Variants of a minibinder against a bacterial cupin

Target, a bacterial cupin: MDHDPLTAPIAGIETQDFVGAKIDSLAVGDARVKRMILPVGSRWSKGVKPIVGTEFCEHAHVGFLARGRFAGTYADGDTFDYQAPAIIAVDAGHDSWVEGDEEVVLIQFDFETETLERLGLTQRKRG

Starting binder: MDREEVSEEEFEREASKLDFSELTPEEREKVLAFLRLARPMGKKYVRMMRRGLSMIVRRLAEERRR

Here is the predicted structure of the unmutated complex.
Amino acid sequence: MDHDPLTAPIAGIETQDFVGAKIDSLAVGDARVKRMILPVGSRWSKGVKPIVGTEFCEHAHVGFLARGRFAGTYADGDTFDYQAPAIIAVDAGHDSWVEGDEEVVLIQFDFETETLERLGLTQRKRG
Amino acid sequence: MDREEVSEEEFEREASKLDFSELTPEEREKVLAFLRLARPMGKKYVRMMRRGLSMIVRRLAEERRR
Repeated sequence: MDHDPLTAPIAGIETQDFVGAKIDSLAVGDARVKRMILPVGSRWSKGVKPIVGTEFCEHAHVGFLARGRFAGTYADGDTFDYQAPAIIAVDAGHDSWVEGDEEVVLIQFDFETETLERLGLTQRKRG
Repeated sequence: MDREEVSEEEFEREASKLDFSELTPEEREKVLAFLRLARPMGKKYVRMMRRGLSMIVRRLAEERRR
């Protein structure tokens, strides 16, 4: 654990706990980069949906999957299924979960508007 | 194990492409810490991480010049 470069504490950043996920954020202006460490069994609709109240996650995810398998389904029935290491681009309007028996480490960028288009990444990955 | 971990020299080369002139030393270290997370994933990932961090750093610089 202490020698794990993907999950080691980041100096100067206070780790936040949200529904069992550990989140380290750096906000620079109106933009944010964050590391999310999602435990096995995590699913947005199980843990986050009861809190936020929307039918689907309304945030796009653009970044890097450093560990684990991150999967989900869009409102229209399309799916995504990423296995680390990977570059991810997941559009808003999805449910998502940690697949398998390994935690997910996700490093993602969150801009005020249209993060995928600002980074020039593909909108969706088909499963 | 099969990852092409980026060397310290290659990391420093990518890091030098970021414009820290409008950042405090603390902000610089945090940006570098995030860039460092990509080292075990390989050169492609360090480069892409640096690109994303550049966009964040530029937005901060723009806000500070207002």

All structures and binding changes below were predicted by computation, and none was checked by measurement.

The first variant carried Y45D. Binder Y45, in helix 3, lay against target F64, P85, A86 and I87 and hydrogen-bonded to the P85 backbone. Predicted binding after Y45D was far weaker, and the starting binder remained the parent sequence. No reliable complex emerged, probably because a short, charged side chain could not cover this nonpolar patch.

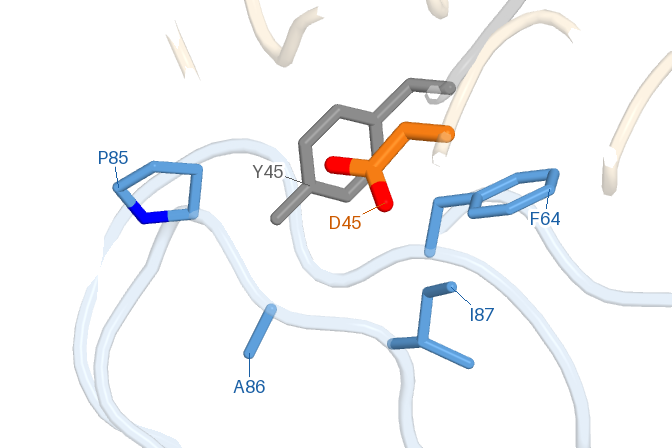
Y45D near target F64, P85, A86 and I87, with the old side chain gray, the new one orange and target residues blue. The close-ups each come from a single predicted structure, whose polar contacts are dashed; the text goes by what most predictions agree on, which may be fewer bonds.

M49I changed a helix 3 methionine that touched target F64, I107 and F109. Predicted recognition of the target was poorer than in the parent sequence, and the mutation was dropped. The binding position became uncertain. Isoleucine is also hydrophobic, so methionine's reach and flexibility may have mattered.

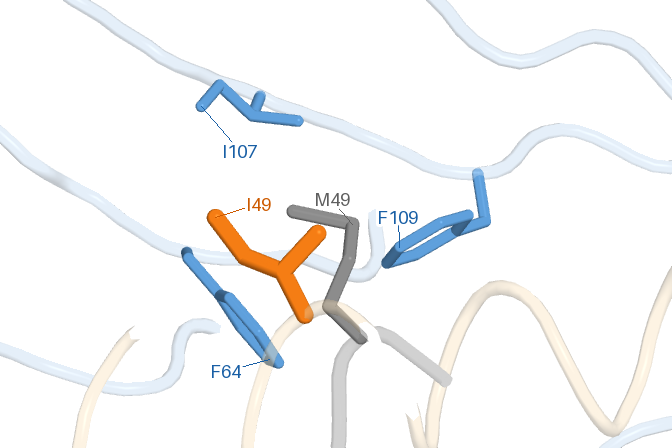
M49I beside target F64, I107 and F109.

L53S replaced a helix 3 leucine resting on target V33 and F109. The complex was expected to be less stable with this mutation, so leucine stayed. The variant could not be placed with confidence. A small, polar serine presumably left these two strand residues poorly covered.

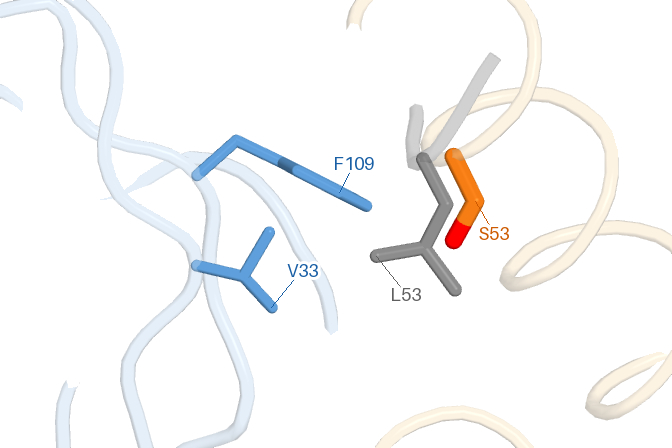
L53S beside target V33 and F109.

M48F altered a helix 3 methionine in contact with target F64 and I87. The predicted outcome was a tighter binder, which became the parent sequence. F48 kept both contacts and added target V62, G63 and F109, while binder F34, A38 and K44 picked up target S25, F64 and I87, respectively. The broad ring probably filled this hydrophobic site more fully.

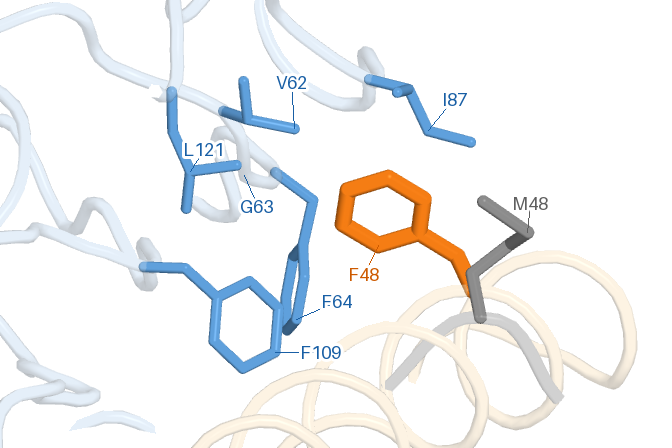
M48F among target V62, G63, F64, I87, F109 and L121.

Y45F removed the hydroxyl from the binder tyrosine, which covered target F64, P85, A86 and I87 and now hydrogen-bonded to the backbone of both P85 and A86. With Y45F in place, computed binding stayed about level, and tyrosine was retained. F45 kept the packing without the hydrogen bonds. Together with Y45D, this suggested that the ring supplied most of the benefit.

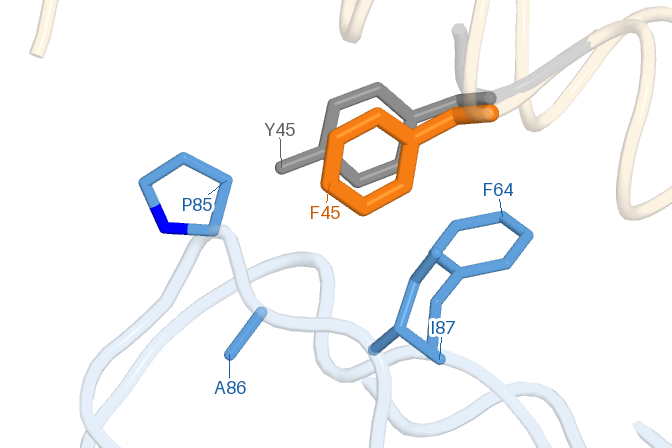
Y45F against target F64, P85, A86 and I87.

E27L and F48L came together. Binder E27, in helix 2, had no lasting target contact, whereas F48 met target V62, G63, F64, I87 and F109. The pair was predicted to be detrimental to binding and was not kept. L27 reached target L26, but L48 touched only F64 and I87, and the contacts recently gained by binder F34, A38 and K44 disappeared. Loss of the ring was a plausible cause, though neither mutation was tested alone.

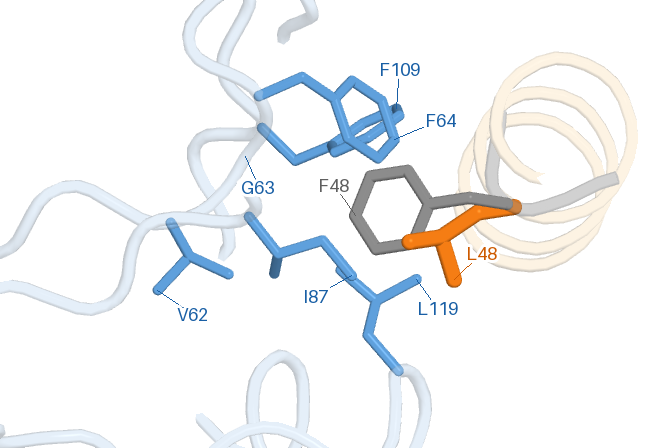
F48L among target V62, G63, F64, I87, F109 and L119.

M49I was tried again, now next to binder F48, with the methionine still touching target F64, I107 and F109. Modelled binding was far weaker, and M49 stayed. Once more there was no dependable bound structure. A side chain that branches near the backbone seemed a poor fit with either neighbor.

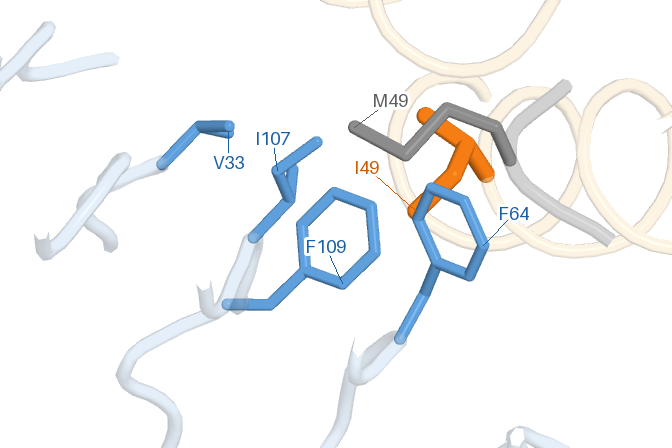
M49I near target V33, F64, I107 and F109.

F48E put a glutamate where the binder's ring met target V62, G63, F64, I87 and F109. Predicted recognition was much poorer than in the parent sequence, which was retained. The variant found no well-defined position, likely because burying a negative charge among nonpolar residues is costly.

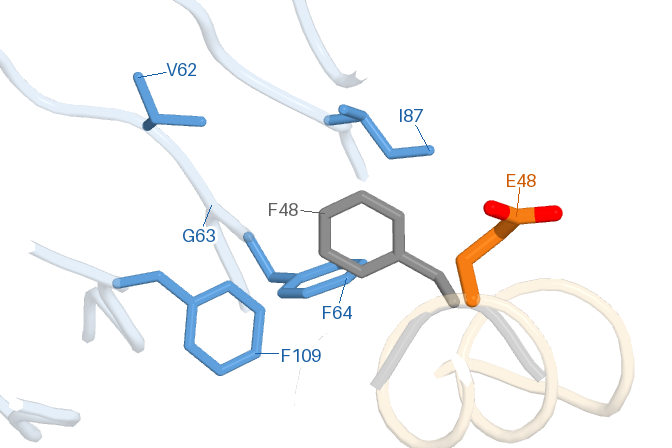
F48E among target V62, G63, F64, I87 and F109.

M41F changed a helix 2 methionine lying on target F64, A66 and P85. The complex was expected to be more stable, and this variant became the parent sequence. F41 held those contacts and reached target L6, although binder F34 lost target S25 and L26. The larger, stiffer side chain may have covered this nonpolar surface better.

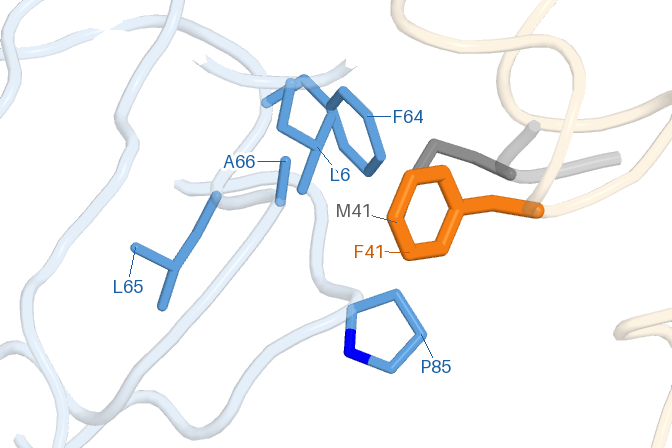
M41F near target L6, F64, L65, A66 and P85.

The next variant combined L23A and L60I. Binder L23 sat in a loop without persistent target contact, and L60, in helix 3, touched target V28. The prediction was a binder tighter than the parent sequence, and both mutations were carried forward. A23 likewise made no regular contact, and I60 still touched V28. The contacts did not explain the gain, and neither mutation could be credited alone.

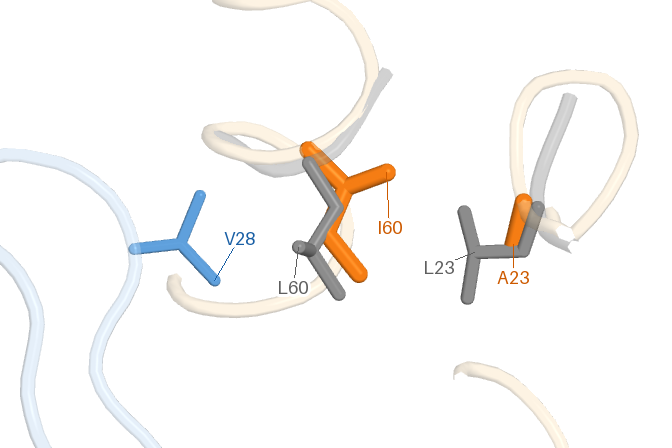
L60I and L23A, shown with target V28.

I56F and I60F placed two rings in helix 3, where I56 had touched target L26, A31, R32 and V33, and I60 had touched V28. With both in place, computed binding fell, so the isoleucines stayed. F56 added target A27, V28 and F111, F60 remained on V28, and binder M55 and E63 gained target L119 and G29, respectively. Despite the wider contact, one or both rings may have been too bulky to seat well.

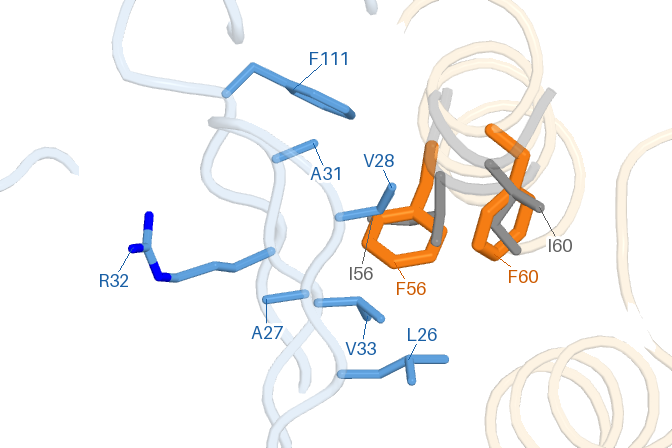
I56F and I60F along target L26, A27, V28, A31, R32, V33 and F111.

F34N replaced a helix 2 phenylalanine nestled among target I10, I13, V33, K34, R35 and I107. It was predicted to be highly detrimental to binding and was discarded. No trustworthy arrangement of the complex was obtained. A small, polar amide probably could not stand in for a ring spanning the target's loop and strands.

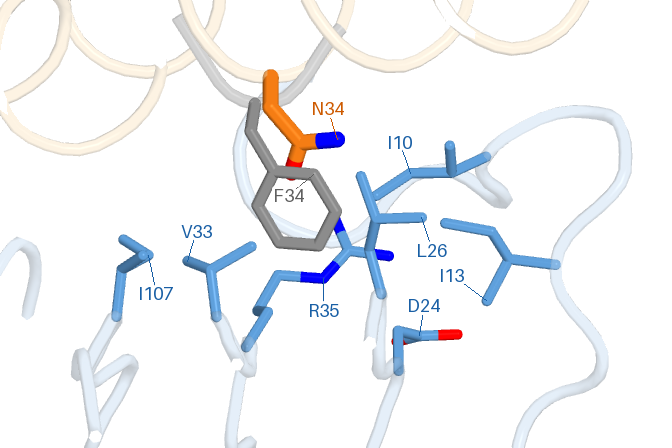
F34N laid onto the earlier design's pose, with target I10, I13, D24, L26, V33, R35 and I107.

V31I enlarged a helix 2 valine that only grazed target L26. Predicted binding was about the same, and valine was kept. I31 also just brushed L26, while binder R58 came near the similarly charged target R118. The position seemed too peripheral for one more carbon to matter.

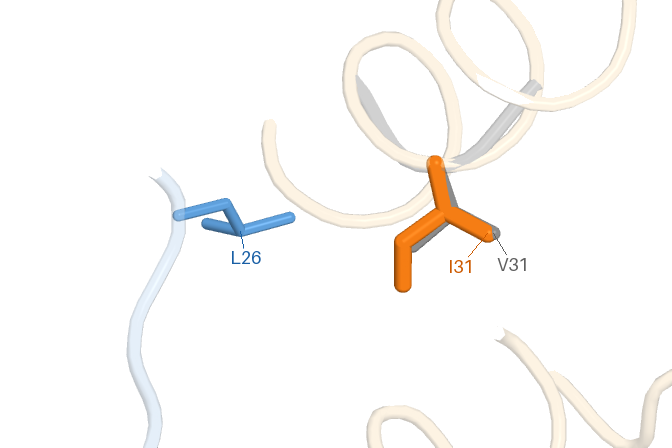
V31I beside target L26.

F48Q changed the binder ring that by now touched target G63, F64, I87, F109, L119 and L121. Modelled recognition was poorer than in the parent sequence, so F48 stayed. Q48 held only I87, binder A38 lost target F64, and binder R58 approached target R118. A narrow, polar side chain apparently covered too little of the site.

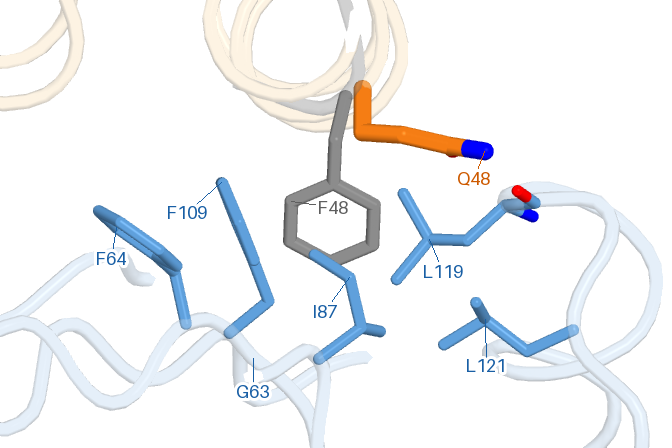
F48Q among target G63, F64, I87, F109, L119 and L121.

R59L replaced a helix 3 arginine that lay on target V28 and A31 and formed a salt bridge with D30. The complex was expected to be less stable, and arginine was retained. L59 touched only V28. Binder I56 gained target F111, but binder F48, M49 and M55 lost target L119, F64 and R118, respectively. Losing the charge pair probably contributed, perhaps by letting the helix shift.

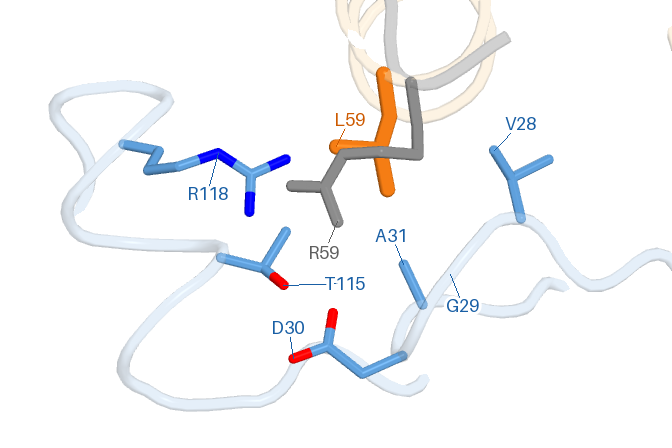
R59L near target V28, G29, D30, A31, T115 and R118.

F48A removed the binder ring from its site on target G63, F64, I87, F109, L119 and L121. The computed outcome was a looser binder, leaving the parent sequence unchanged. A48 scarcely reached I87, suggesting that this position needed size as well as nonpolar character.

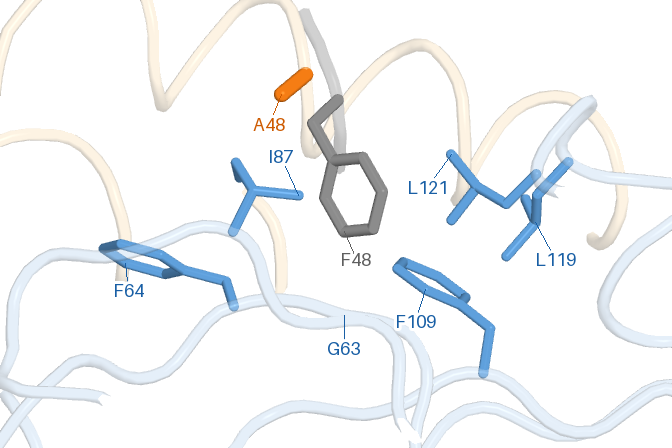
F48A among target G63, F64, I87, F109, L119 and L121.

A38M lengthened a helix 2 alanine that touched target F64. With A38M in place, predicted binding stayed roughly level, and the mutation was not adopted. M38 still touched only F64, while binder F48 lost that residue and binder Y45 lost target A86 and its hydrogen bond to P85. The extra bulk may have merely redistributed the packing.

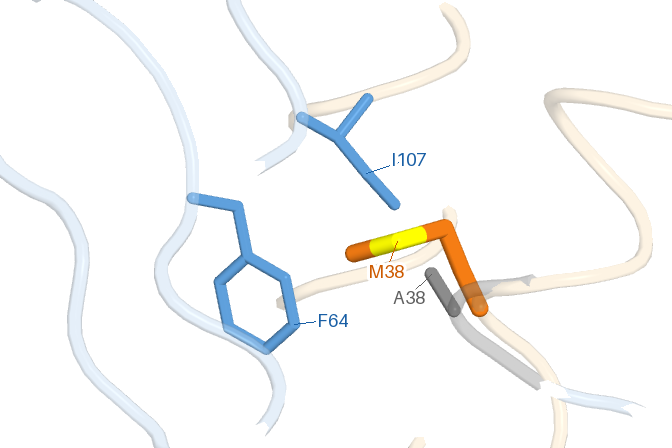
A38M beside target F64 and I107.

A33L was paired with I60V. Binder A33, in helix 2, made marginal contact with target I10, and binder I60 rested on target V28. The pair was predicted to be strongly detrimental to binding and was dropped. L33 settled against I10 and V60 kept V28. Binder M55 gained target L119 and binder I56 traded target L26 for F109 and F111, while binder M49 and R59 lost target F64 and V28, respectively. Helix 3 may have been seated less well, but neither mutation could be singled out.

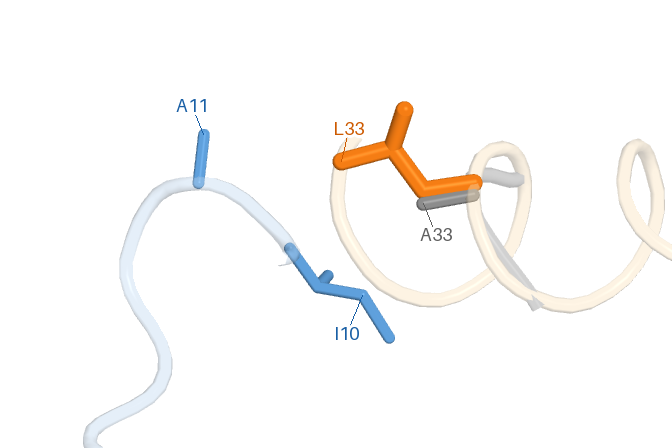
A33L beside target I10 and A11.

The best design carried L23A, M41F, M48F and L60I. It was predicted to bind far better than the starting binder, with a confidently modelled interface.

Final binder: MDREEVSEEEFEREASKLDFSEATPEEREKVLAFLRLARPFGKKYVRFMRRGLSMIVRRIAEERRR

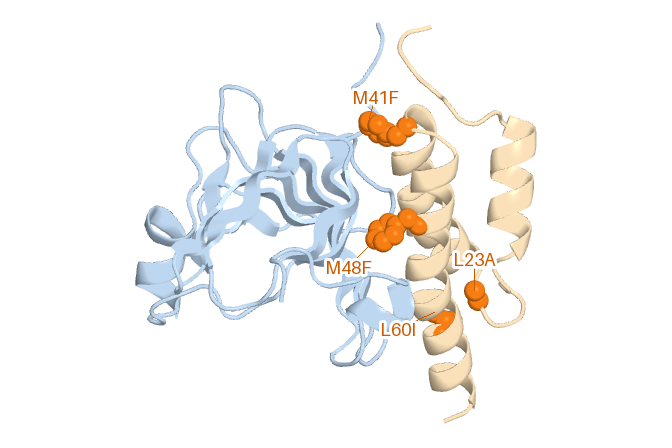
The whole final complex, with the target pale blue, the binder pale orange and the side chains that differ from the start as orange spheres.

For this cupin, the predictions favored a mostly hydrophobic face on binder helices 2 and 3. Aromatic rings suited positions 41, 45 and 48, around target F64, P85 and I87, and position 34, near target I10, I13 and I107. Tyrosine and phenylalanine served about equally at 45. Near target F109, the preferred residues were a flexible methionine at 49 and a leucine at 53. Farther along helix 3, the best design had isoleucines at 56 and 60 and an arginine at 59 paired with target D30.

The predictions argued against small or polar replacements at 34, 48 and 53, isoleucine at 49, leucine at 59, and especially negative charge at 45 or 48. Added bulk brought no gain at 31 or 38, and paired rings at 56 and 60 were unfavorable even though they touched more of the target.